Interviewer: The target is a DUF7768 domain-containing protein: MKPVIIESPFKASSKYSEEAHVEYAQRCMHDALLRGEAPYASHLLYTQPNVLDDSVPEERKLGIEAGFAWKHQAGVLTVFYTDCGWSQGMRMAHTYCIANNLPYEIRSLHA

The starting design is a 74-residue minibinder: QSRKLSESERFDIYYKALEKISKIFAIDDDEEKRAEIVRELKELSGIDASDKSLEEVMRLFIQAVRDDYERRVQ

In silico complex, binder last:
Amino acid sequence: MKPVIIESPFKASSKYSEEAHVEYAQRCMHDALLRGEAPYASHLLYTQPNVLDDSVPEERKLGIEAGFAWKHQAGVLTVFYTDCGWSQGMRMAHTYCIANNLPYEIRSLHA
Amino acid sequence: QSRKLSESERFDIYYKALEKISKIFAIDDDEEKRAEIVRELKELSGIDASDKSLEEVMRLFIQAVRDDYERRVQ
């Protein structure tokens, strides 16, 4: 089963609440599992109570740093689910993949 | 001046660079985005990329920002 890192929005935007983004990320993980992949969504894990508070800038930065570390695992693929658009965090992760020559794929649940 | 930066301090510099790139790459109009990157490349590294495509300037910009980061975190 191929390990994949899920990239999708978390923080509320003008169009979608934080809760809506969490539900979307859960659907993205479901999609990856049905493809026979082993999904990991750091933005669903690090934002759990008592882990990190994404509203505190230093803690958001730490969570992003930790999520980037996972992208260096051998055989891992980063997958961007773009049905809700590109968040700042997604653009940073995408640039990080390009800058470090890390494999990635762009996906939609509605393709 | 020569104090070795911690991993946290090095990542803070890199994080700020990624934020800057993310704002420029969020520009919707391709020619406006391309023109902004051409300006940033000239300012950052003196490169004149005015004859390059959007895809080419995006790759050059990511590399130029990475090179600048590596110089700063020596």

How does it sit?

Designer: Its first helix lies across target helices, from Lys61 and Phe68 to Met92 and Tyr96, while its third helix meets the target around Ile98 and Ala99. All structures and binding changes here are computed, not measured in a lab.

Interviewer: The first trial is F11L. Binder Phe11 rests against target Lys61, Glu65 and Phe68. Does predicted binding drop?

Designer: Yes, steeply, and the binder has no reliable placement. Leucine is hydrophobic too, but probably cannot replace the ring's broad, flat surface.

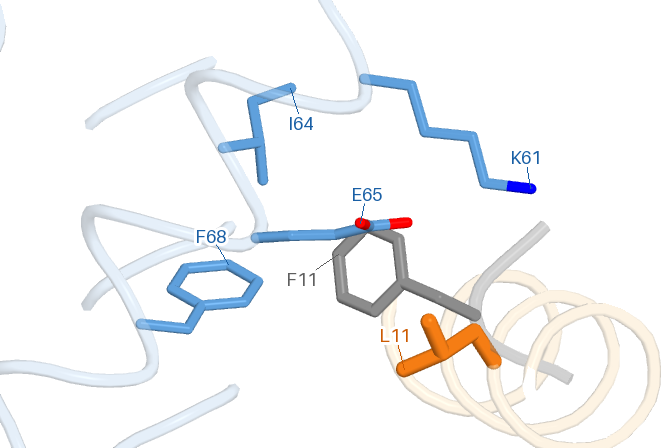
F11L, with the old side chain gray, the new one orange, and target Lys61, Ile64, Glu65 and Phe68 blue. Each close-up shows one of several predicted models, with close polar atoms joined by dashes; only those that persist from model to model count as bonds in the text.

Interviewer: Binder Leu18 touches target Phe68, Met92 and Thr95. What verdict would you give L18W?

Designer: Neutral; predicted binding is about flat, so the starting design remains the template, our best so far. The binder shifts, and tryptophan meets target Arg91, Met92 and Thr95. Gains, such as a hydrogen bond from binder Ser8 to target Glu65, may offset losses, such as binder Ile21 leaving target Thr95.

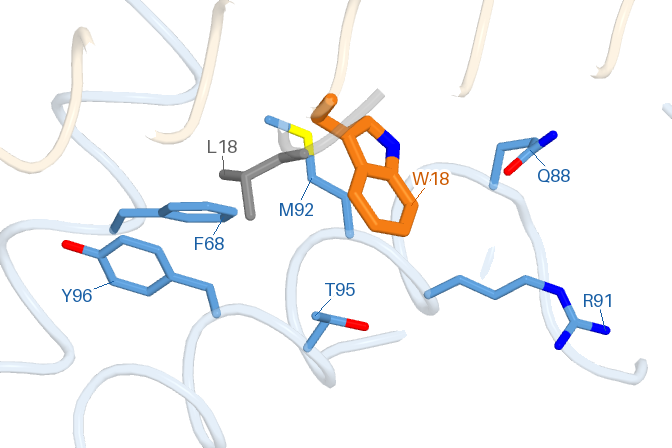
L18W among target Phe68, Arg91, Met92 and Thr95.

Interviewer: Does L18Q, at that same leucine, bind less well than the template?

Designer: Yes, far less well in the prediction, with no dependable pose. Since leucine and tryptophan both serve, glutamine is probably too polar for this patch.

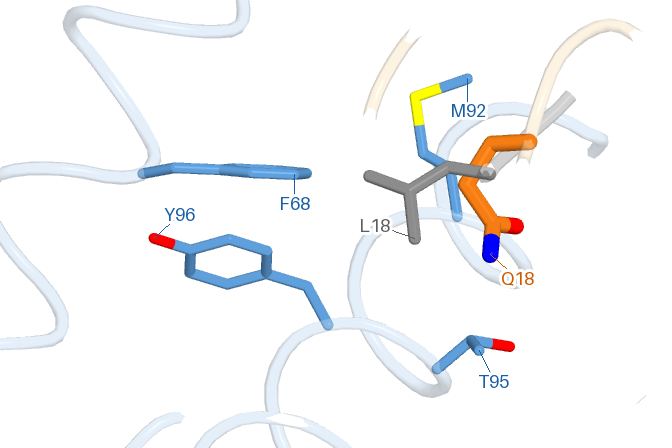
L18Q beside target Phe68, Met92, Thr95 and Tyr96.

Interviewer: Binder Ser22 only grazes target Gln88, Arg91 and Met92. How does binding shift, if at all, with S22I?

Designer: It is predicted to shift sharply downward, and the pose becomes uncertain. Serine's faint contacts don't explain that, though a branched side chain may lack room here.

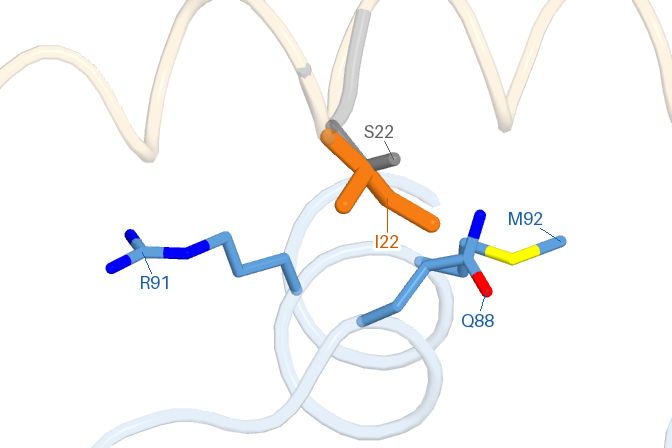
S22I laid onto the template's pose, near target Gln88, Arg91 and Met92.

Interviewer: Judge F11E, which replaces the binder ring lying on target Lys61, Glu65 and Phe68. Does binding drop?

Designer: Yes, computed binding drops heavily, and no clear pose emerges. Glutamate gives up the aromatic packing and may also repel target Glu65.

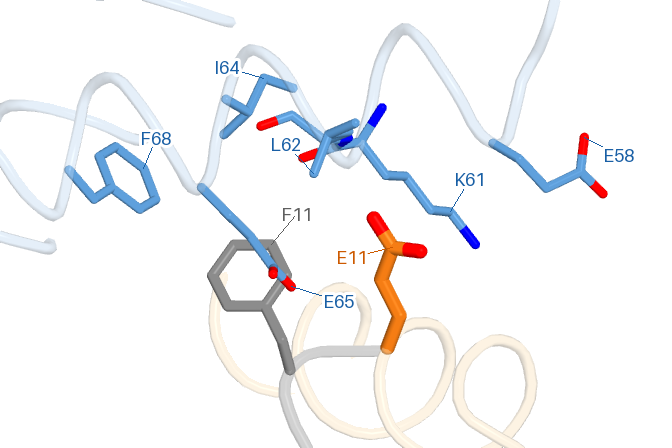
F11E with target Lys61, Ile64, Glu65 and Phe68.

Interviewer: Binder Tyr15 leans on target Lys61, Ile64 and Met92. Your verdict on Y15D?

Designer: Very unfavourable; expected binding goes down, with no trustworthy placement. Even with the lysine nearby, a short, charged side chain probably suits the isoleucine and methionine poorly.

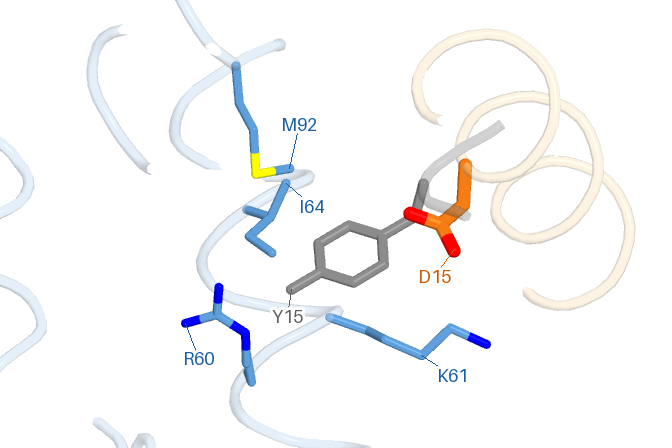
Y15D near target Arg60, Lys61, Ile64 and Met92.

Interviewer: Does Y15G, at the same tyrosine, bind less well than the template?

Designer: Yes, it is predicted to bind far less well, again without a settled pose. Glycine adds no charge, so losing the ring likely matters in both swaps. It may also loosen the helix.

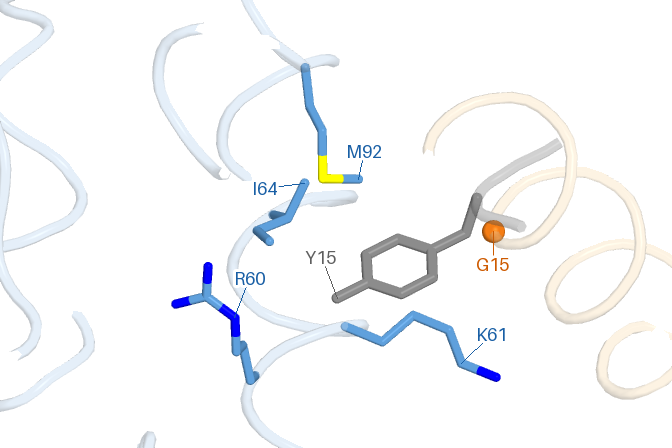
Y15G laid onto the template's pose, by target Arg60, Lys61, Ile64 and Met92.

Interviewer: On the binder's third helix, Ile62 nestles against target Thr95, Ile98 and Ala99. Can you tell me how binding shifts with I62D?

Designer: Downward, by prediction, and the binder cannot be placed with confidence. Aspartate presumably pays to shed water against a largely nonpolar surface.

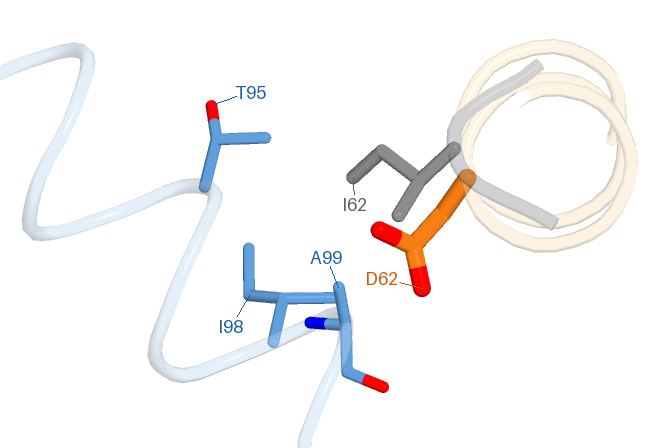
I62D laid onto the template's pose, facing target Thr95, Ile98 and Ala99.

Interviewer: On the first helix, binder Tyr14 contacts target Tyr96 and hydrogen-bonds to target Asn100. Judge Y14M: does binding drop?

Designer: No, predicted binding climbs greatly, and this becomes the template. Met14 loses the hydrogen bond but stays on target Tyr96, which binder Leu18 now also reaches, while binder Phe11 gains target Ile64. Flexible methionine may let the helix settle more snugly.

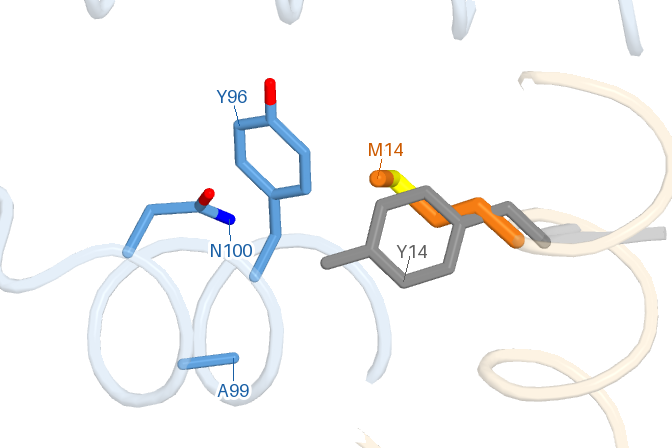
Y14M beside target Tyr96, Ala99 and Asn100.

Interviewer: Gln1, in a loop at the binder's tip, makes no lasting target contact. What is the verdict on Q1N?

Designer: Neutral; modelled binding is essentially flat, and the swap is not kept. Asparagine makes no lasting contact either, which is probably why.

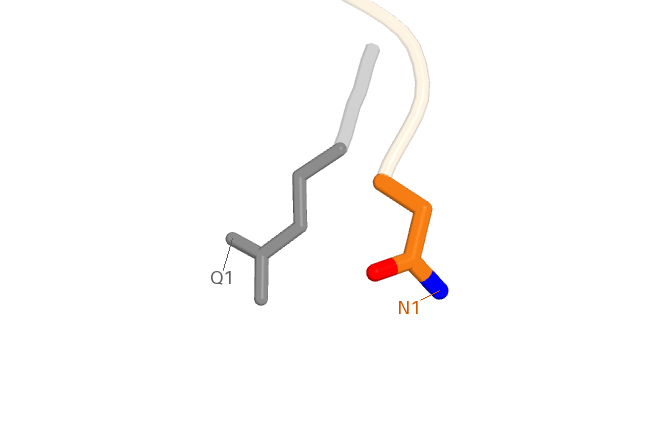
Q1N, with no target residue close enough to draw.

Interviewer: I62S replaces the binder isoleucine touching target Thr95, Ile98 and Ala99. Does it bind less well than the template?

Designer: Yes, the prediction is much poorer. Serine retains only target Ile98, suggesting that lost nonpolar bulk is costly even without a charge.

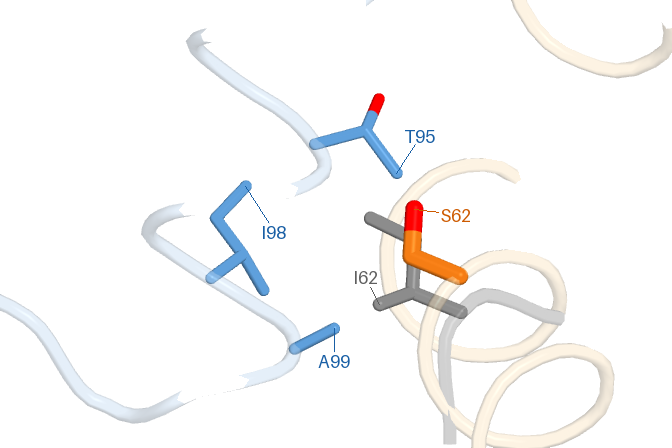
I62S facing target Thr95, Ile98 and Ala99.

Interviewer: And how does binding shift with I62D, now on the template carrying Met14?

Designer: Computed binding shifts far downward, leaving no credible pose. The gain on the first helix apparently cannot compensate for losing this isoleucine.

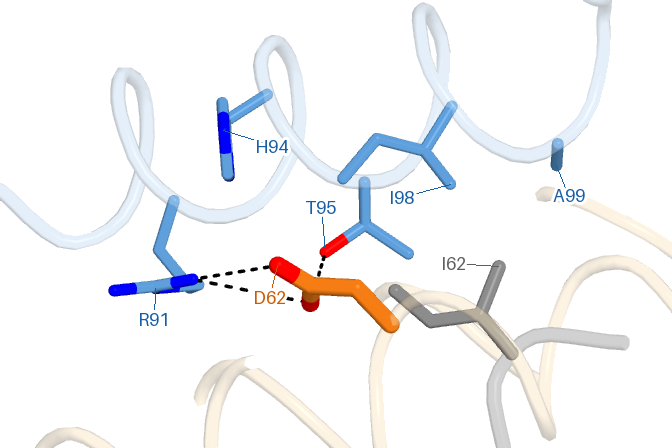
I62D with target Arg91, His94, Thr95, Ile98 and Ala99.

Interviewer: Binder Arg59, on the third helix, just brushes target Ile98. Judge R59K: does binding drop?

Designer: No, predicted binding holds about steady, and the template stays. Lysine has no persistent target contact, so that light touch probably contributes little.

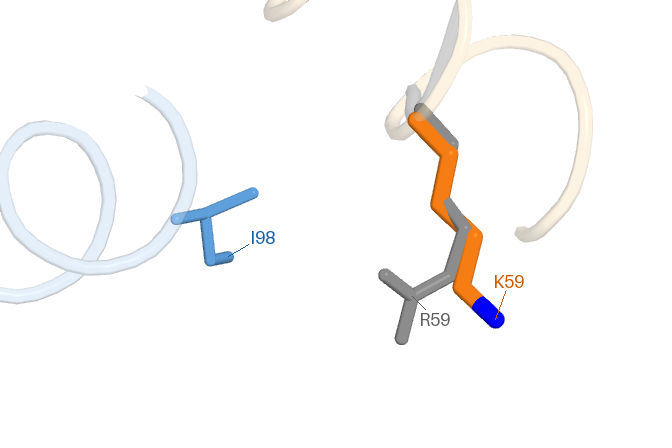
R59K near target Ile98.

Interviewer: In this template, binder Phe11 lies against target Lys61, Ile64, Glu65 and Phe68. What verdict does F11K get?

Designer: Strongly unfavourable; modelled binding goes down and the placement is unreliable. Lysine could in principle pair with target Glu65, but neither charge seems to substitute for the ring.

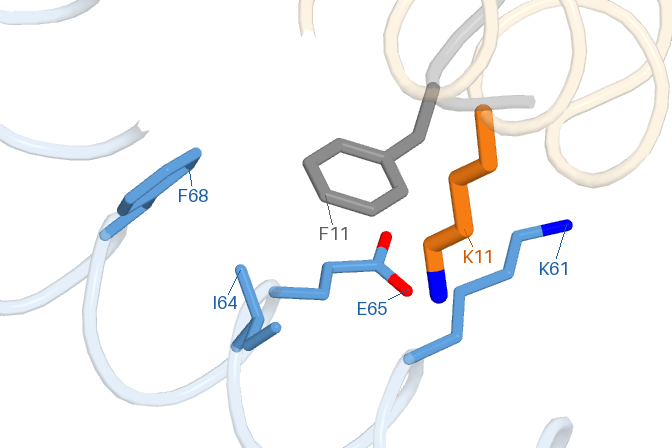
F11K laid onto the template's pose, among target Lys61, Ile64, Glu65 and Phe68.

Interviewer: Does F11I, at that same site, bind less well than the template?

Designer: Yes, far less well by prediction, with no convincing pose. As with leucine, hydrophobicity alone appears insufficient, pointing to the ring's size and shape.

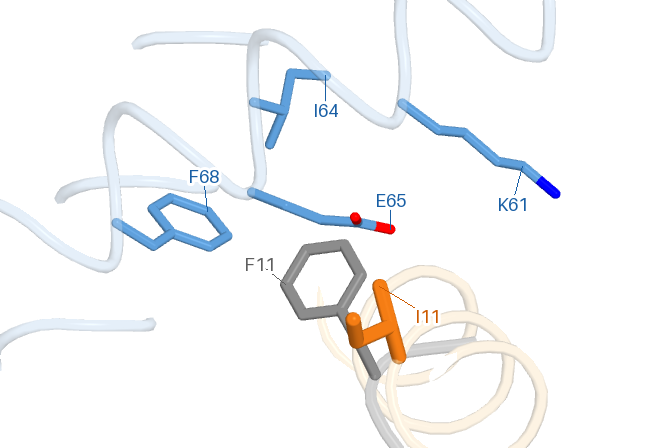
F11I beside target Lys61, Ile64, Glu65 and Phe68.

Interviewer: Binder Arg66, on the third helix, hydrogen-bonds to the backbone of target Ala99. How does binding shift, if at all, with R66K?

Designer: Predicted binding shifts upward, and this becomes the template. Lysine keeps the hydrogen bond and also rests against Ala99, perhaps because its slimmer tip fits closer.

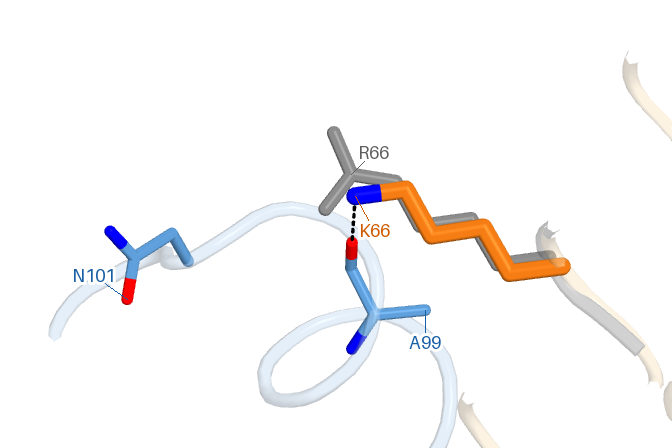
R66K near target Ala99 and Asn101.

Interviewer: Which design is best overall?

Designer: Y14M+R66K, which has a confidently modelled interface and is predicted to bind far better than the start: QSRKLSESERFDIMYKALEKISKIFAIDDDEEKRAEIVRELKELSGIDASDKSLEEVMRLFIQAVKDDYERRVQ

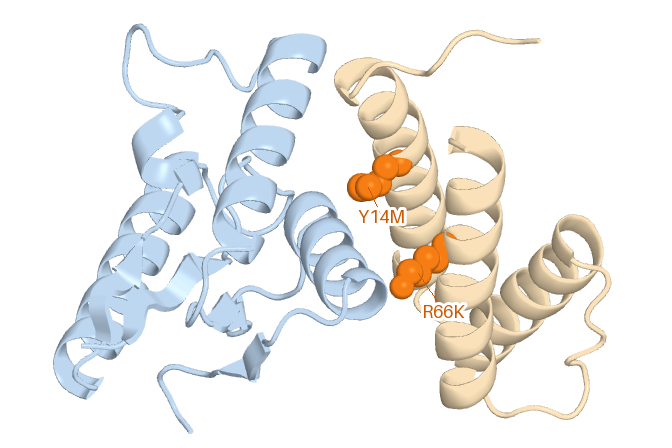
The whole final complex, target pale blue and binder pale orange, with the Y14M+R66K side chains as orange spheres.

Interviewer: What does this target want from a binder?

Designer: The predictions favour close nonpolar packing from two binder helices. On the first, they favour aromatic Phe11 against target Lys61, Glu65 and Phe68, and the Tyr15 ring against target Lys61, Ile64 and Met92. Binder position 18 suits a hydrophobic side chain, with tryptophan offering no advantage over leucine. At position 14, methionine on target Tyr96 outdoes tyrosine despite the lost hydrogen bond.

On the third helix, they favour Ile62 against target Thr95, Ile98 and Ala99, and lysine at 66 to meet the Ala99 backbone. Binder Asp12 keeps its salt bridge to target Lys61, though no trial tests its worth.

They argue against aliphatic or charged replacements at binder position 11, losing the ring at 15, polar side chains at 18 or 62, and isoleucine in place of the small Ser22. Conservative swaps at 1 and 59, with little or no target contact, are expected to change little.